Designing a minibinder against an HTH araC/xylS-type domain-containing protein

The target is an HTH araC/xylS-type domain-containing protein from Ruegeria.

Target sequence: MPGQNAERRVDIVALTDVVDALVRDGRATIQSVAKEMGMSSRSLQRYLAVSGFTFSDIRNQAVNHAAMTMLTHSELSIAAVSKRLGYNNPSSFTRAFVRWNGATPGIYRRQMLKKKS

Starting binder sequence: GPGKNFGRPTPREADLALRPIREFKDVLRELADAPVEEVKAAVSARSDDEEGLAAFFDWLDRVAA

Structure prediction before any mutation:
């Protein structure tokens, strides 16, 4: 029988899985994530309040993770990565990426490709 | 001292806690019914991210309360 701790831990994993899948096409909104989880948007927002994370927290980390993966495991341009993740322009993506990682996407890619060799 | 609205982490604190949640999804699924301390032990053995683990353990304790 799942306890309340187990249900909360399982719910956050399911939530991050859905968000991860939807950010790759720039489609991660409260509405689309709630639909994918079989929940109302209101129910998802209540769960988020209890989880201690905002939707933006989870979405932003998922976008950052997807960005890092695309930068190191594809040859997509910075502009293409930005567009795929739903940014209106590369400058907005670059500012967010610098905020999250302390380096521009271009510098990050070069650094990670050096470590791979 | 901690603020009265601490129930909501800063964006940096949320990012720190979410890193182990993402990294150890399989552990969290496998140990979904396990006590929190078993989860902590399993991820501690596999991670060097002391700052992320601290934030993650704080999160685990909060959702258990």
């Amino acid at each position: 029988m799942p306890g309340q701790n187990a249900e909360r831990r399982v719910d956050i994993v399911a939530l991050t899985d859905v968000v991860d899948a939807l950010v790759r096409d720039g489609r991660a909104t409260i509405q689309s994530v709630a639909k994918e989880m079989g929940m109302s948007s209101r129910s998802l927002q209540r769960y988020l309040a209890v989880s201690g994370f905002t939707f933006s927290d989870i979405r932003n980390q998922a976008v950052n993770h997807a960005a890092m993966t695309m930068l190191t495991h594809s040859e997509l341009s910075i502009a293409a990565v930005s567009k795929r993740l739903g940014y209106n322009n590369p400058s907005s993506f670059t500012r967010a990426f610098v905020r999250w990682n302390g380096a521009t996407p271009g510098i990050y890619r070069r650094q990670m490709l050096k470590k791979k060799s | 001292g901690p603020g009265k609205n601490f129930g909501r982490p800063t964006p940096r604190e949320a990012d720190l806690a979410l890193r182990p949640i993402r990294e150890f999804k399989d552990v969290l699924r496998e140990l979904a019914d396990a006590p929190v301390e078993e989860v902590k032990a399993a991820v501690s053995a596999r991670s060097d991210d002391e700052e992320g683990l601290a934030a993650f353990f704080d999160w685990l304790d909060r959702v258990a309360a």

All structures and effects on binding described here are predicted by computer, and none is measured.

What happens with D15Y, on the binder's first helix? The aspartate makes a backbone hydrogen bond to target Q61. Predicted affinity hardly moves, so the starting binder remains the working design. The tyrosine rests against target Q61 and W100, which may just offset the loss of that bond.

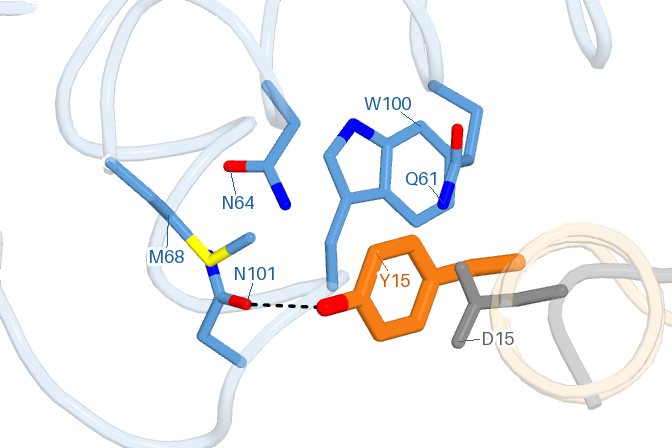
D15Y is shown with target Q61, N64, M68, W100 and N101, with the old side chain gray, the new one orange and target residues blue. Throughout, dashed lines are the polar contacts of just the one model drawn; the discussion ignores those that don't recur across predictions.

How does L31R fare, further along that helix, where the leucine's backbone hydrogen-bonds to target R9? The swap is predicted to be tolerated, but is not kept. The arginine only grazes R9, and binder D15 loses its bond to target Q61, suggesting that neither bond is essential.

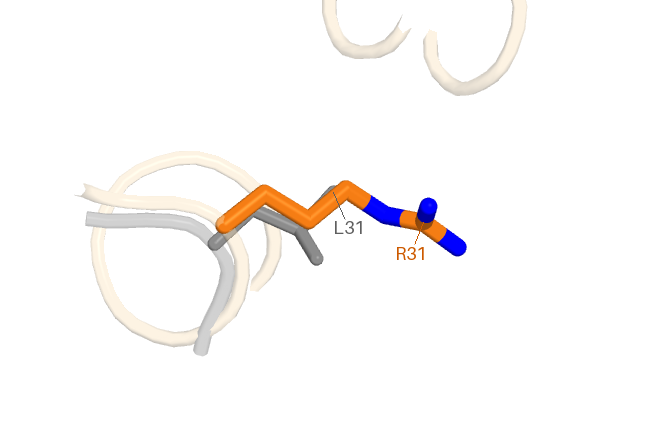
L31R is shown with no target residue near enough to draw.

What if the same leucine, with its backbone bond to target R9, becomes a small polar residue in L31N? The design ranks about the same and is set aside. The asparagine has no lasting contact with the target, so this position probably contributes little.

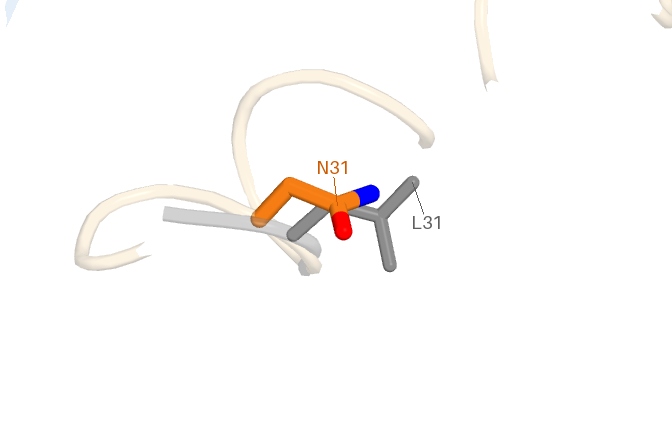
L31N appears alone, as no target residue lies close by.

What does L18R do? This leucine on the first helix lies against target F53, D57, I58 and Q61. Predicted affinity falls, and the leucine stays. The arginine still meets F53 and I58 and hydrogen-bonds to target T16, but binder K25 loses its salt bridge to target D20, among other rearrangements. A likely cost is placing a charge against hydrophobic side chains, where it is partly cut off from water.

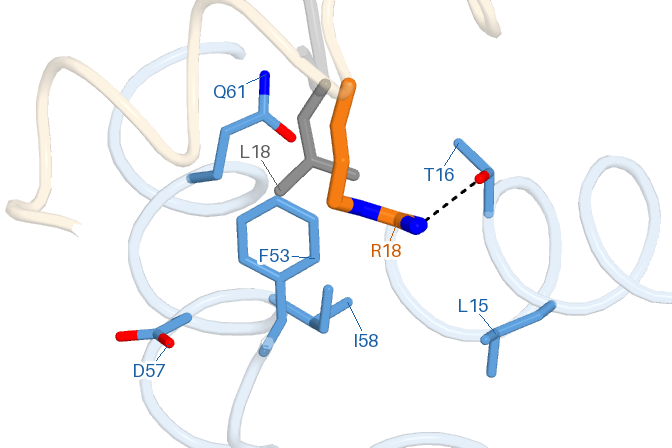
L18R is shown among target L15, T16, F53, D57, I58 and Q61.

How does the loop after the first helix respond to A34F? The alanine's backbone hydrogen-bonds to target R9. The modelled interaction is about as strong as before, and the working design is unchanged. The phenylalanine finds no stable partner and the binder shifts, losing some contacts and gaining others, including a salt bridge from its R8 to target D57. These changes may cancel out.

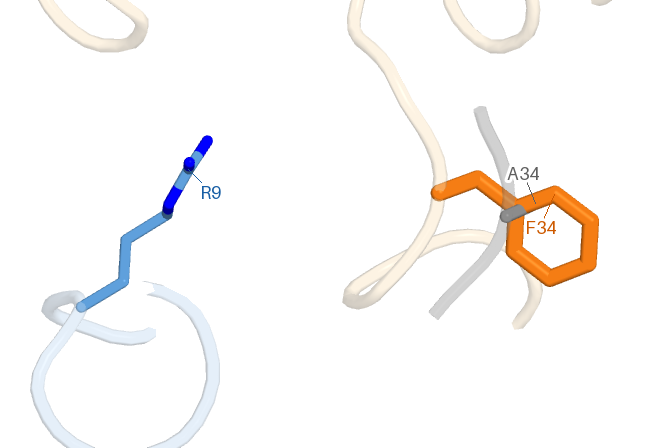
A34F is shown beside target R9.

What comes of P9M, in the loop before the first helix, where the proline touches target G52? The swap is predicted to strengthen binding and enters the working design. The methionine reaches target F53 as well as G52, although binder D15 loses its bond to target Q61. A long, flexible, nonpolar side chain probably covers the aromatic ring in a way the compact proline does not.

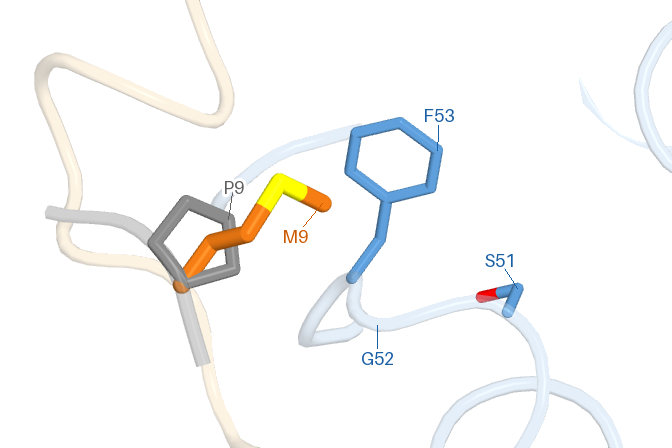
P9M is shown with target S51, G52 and F53.

With M9 in place, what is the effect of A34Q, at the alanine whose backbone bonds to target R9? Predicted affinity stays level, and the swap is left out. The glutamine makes no consistent contact, another hint that the bond is dispensable.

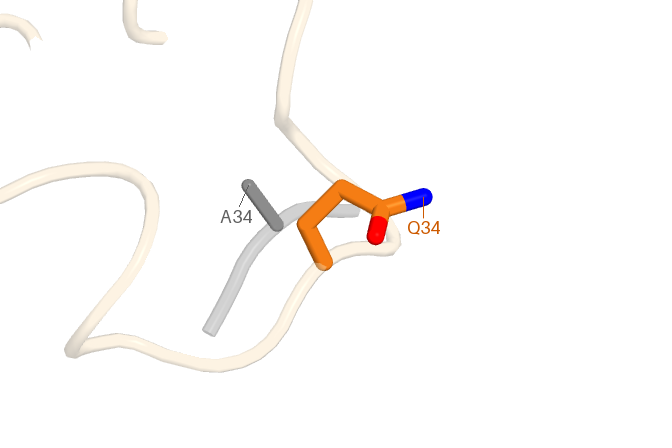
A34Q is shown without target residues, none being within range.

What about L18K, which puts a lysine where the leucine meets target F53, D57, I58 and Q61? The design ranks far worse and is dropped. The binder can no longer be placed on the target with confidence, so there are no new contacts to interpret. Together with L18R, this suggests that the patch disfavors a positive charge, even with the acidic D57 nearby.

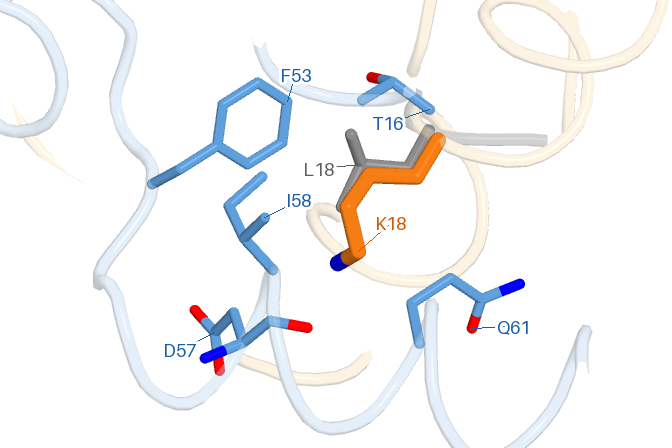
L18K is shown with target T16, F53, D57, I58 and Q61.

Does A34T, a small branched replacement for the alanine bonded to target R9, make a difference? It is predicted to be neutral, so the alanine remains. The threonine preserves the backbone bond, yet ranks much like the swaps here that lose it.

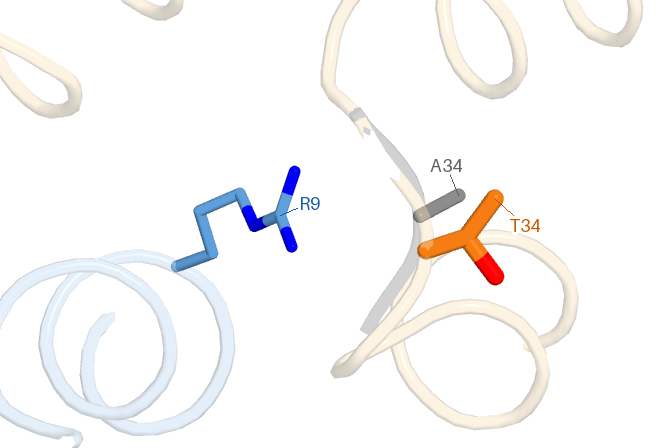
A34T appears next to target R9.

How does A32I fare in the same loop? In the working design, this alanine only brushes target A6, R9 and V10. The ranking is essentially unchanged, and the swap is not adopted. The isoleucine merely skims target P2, so its extra hydrophobic surface seems to find nothing to settle against.

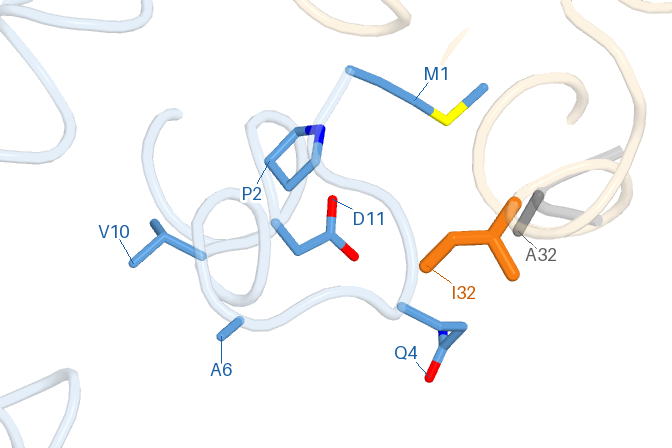
A32I is shown with target M1, P2, Q4, A6, V10 and D11.

What if A32P replaces that alanine, lightly touching target A6, R9 and V10, with a rigid ring? Predicted binding holds steady, and the working design keeps its alanine. The proline's backbone hydrogen-bonds to R9, and binder R22 now leans on target Q61. The contacts do not explain why these additions bring no gain.

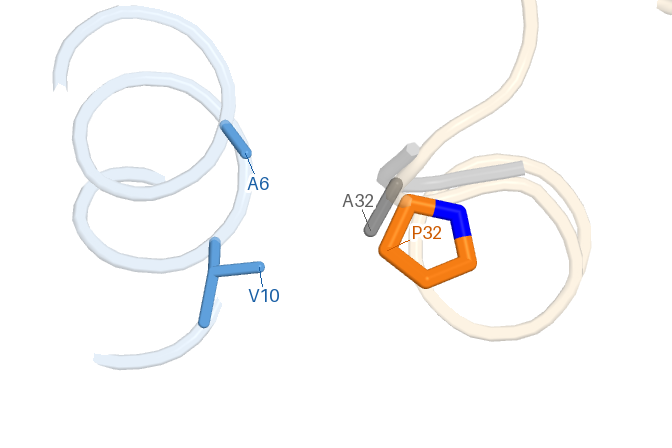
A32P is shown near target A6 and V10.

What follows from R29H, on the first helix? The arginine lies against target V13 and forms a salt bridge with target D17. The swap is predicted to be tolerated, though it is not carried forward. The histidine keeps the V13 contact and gives up the bridge, perhaps at little cost because binder K25 also pairs with D17.

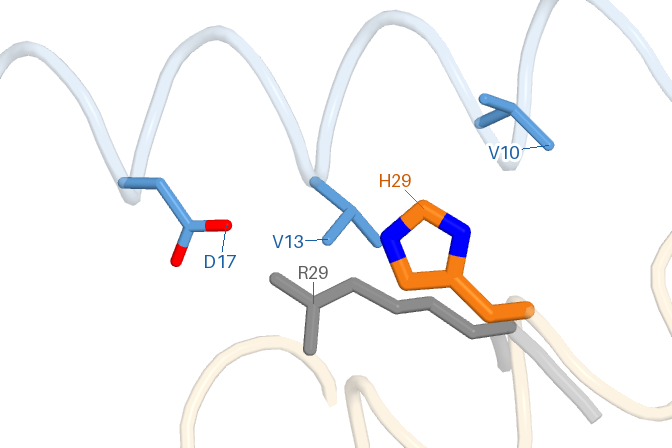
R29H is shown with target V10, V13 and D17.

How does L18F compare with the leucine that sits against target F53, D57, I58 and Q61? Predicted affinity rises, and F18 joins M9 in the working design. The ring keeps F53, I58 and Q61 and trades D57 for target I12, while binder R22 gains a hydrogen bond to target H65. A larger nonpolar side chain probably fills this hydrophobic patch more completely, which also fits the poorer predictions for arginine and lysine.

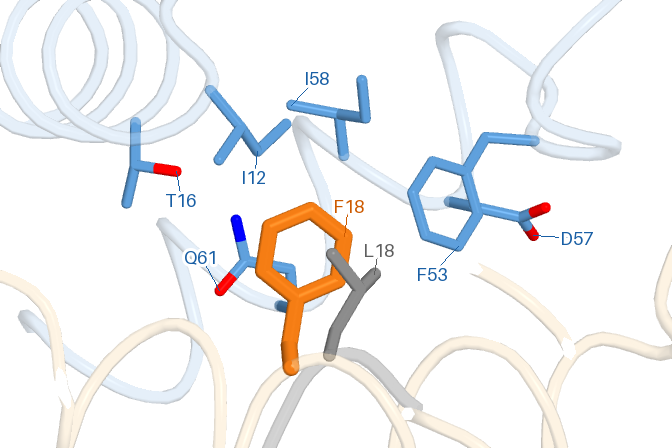
L18F is shown among target I12, T16, F53, D57, I58 and Q61.

One helical turn away, what does I21V do? The isoleucine contacts target I12 and F53, and valine is a carbon smaller. The modelled interaction gets weaker, so the isoleucine is retained. The valine touches target I12, V13 and T16 but not F53, and the binder shifts. Despite some new contacts elsewhere, binder A17 leaves F53 and binder R22 loses its bond to target H65. The extra carbon may help seat the helix.

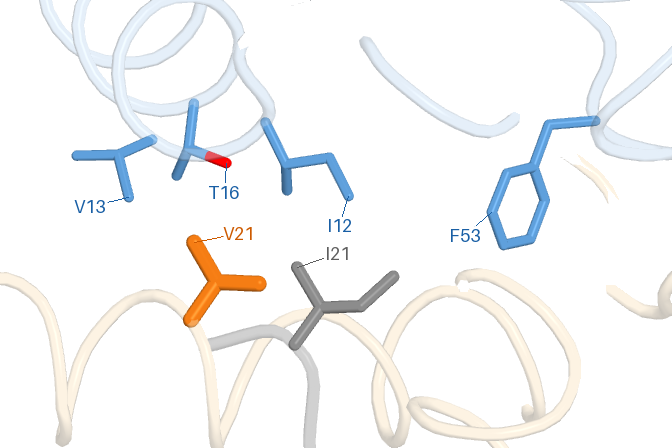
I21V is shown with target I12, V13, T16 and F53.

Does A64S matter, at the end of the third helix, where the alanine has only glancing contact with target N5 and R8? This step leaves predicted affinity, and the working design, as they were. The serine holds no regular contact, so its hydroxyl apparently finds no partner on the target.

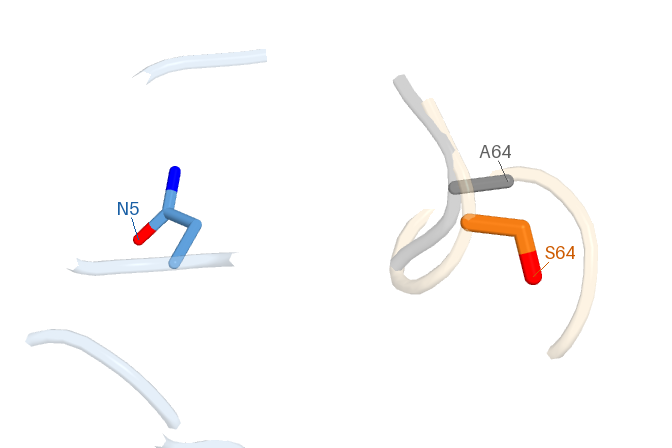
A64S is shown beside target N5.

What is the result of P11R, at the start of the first helix? The proline scarcely reaches target D57. The variant ranks level with the working design and is not taken up. The arginine does form a salt bridge with D57, but such a pair may only repay the cost of shedding water and restraining a flexible side chain.

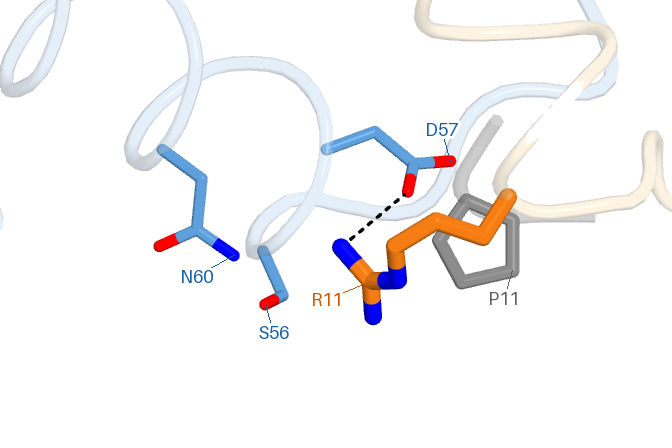
P11R is shown with target S56, D57 and N60.

How does A65G affect the binder's C-terminus, where the alanine just grazes target Q4 and R8? Little changes in predicted binding, and the alanine stays. The glycine makes no persistent contact, consistent with a tail on the fringe of the interface.

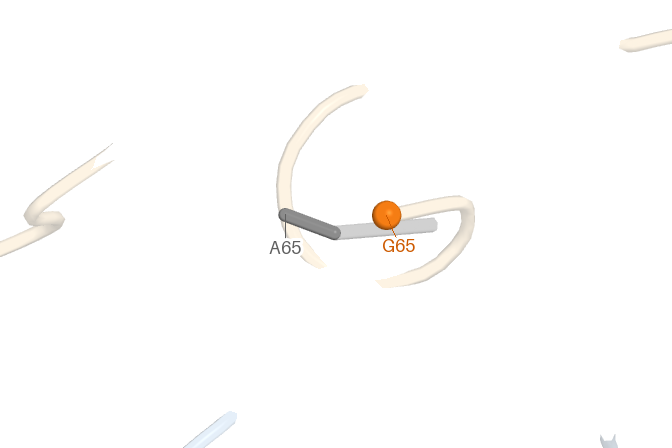
A65G is shown with no target residue close enough to include.

What happens with W59Y, on the third helix? In the working design, the tryptophan rests on target I12, S51 and F53. The swap is predicted to be advantageous and is kept. The tyrosine holds those contacts and adds both packing and a hydrogen bond with target Y47, although binder I21 loses touch with F53 and binder L31 loses its backbone bond to target R9. A smaller aromatic ring with a hydroxyl likely suits this partly polar edge of the patch.

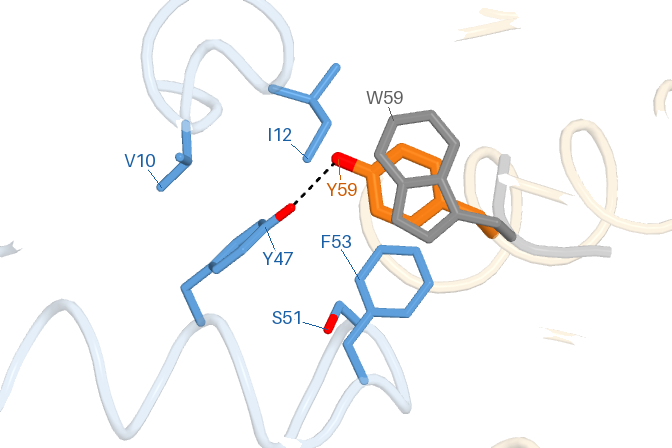
W59Y is shown with target V10, I12, Y47, S51 and F53.

The best design overall carries P9M, L18F and W59Y. It ranks far better than the starting binder, and its interface is predicted with confidence.

Final binder sequence: GPGKNFGRMTPREADLAFRPIREFKDVLRELADAPVEEVKAAVSARSDDEEGLAAFFDYLDRVAA

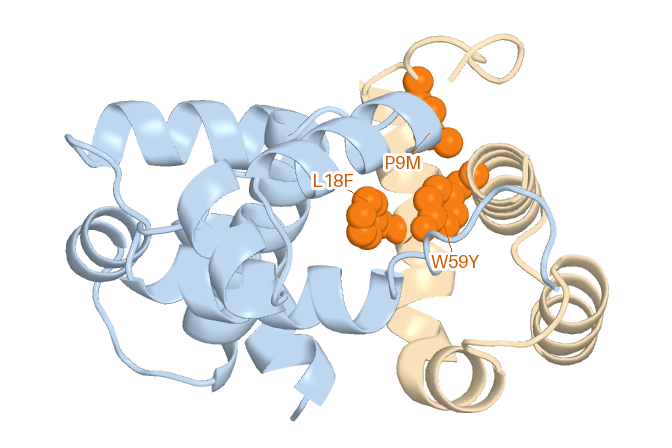
The whole final complex is shown with the target pale blue, the binder pale orange and the side chains changed by P9M, L18F and W59Y as orange spheres.

The predictions favor a binder that covers the hydrophobic surface around target I12, F53 and I58. On the binder, that means a flexible nonpolar residue such as methionine at 9, a large hydrophobic one such as phenylalanine at 18, isoleucine in preference to valine at 21, and at 59 an aromatic ring that can also hydrogen-bond to target Y47. Binder A14 and A17 lie against target F53, binder L28 covers target V13, and the positive binder residues R22 and K25 meet the acidic pair of target D17 and D20, though no swap tests these positions.

The changes to avoid, by these predictions, are a positive charge at binder position 18 and trimming position 21 to valine. The swaps tried at binder positions 11, 15, 29, 31, 32, 34, 64 and 65 make little predicted difference, even when a salt bridge is gained or lost. The modelled gains come from fitting side chains more closely onto and around the target's hydrophobic patch.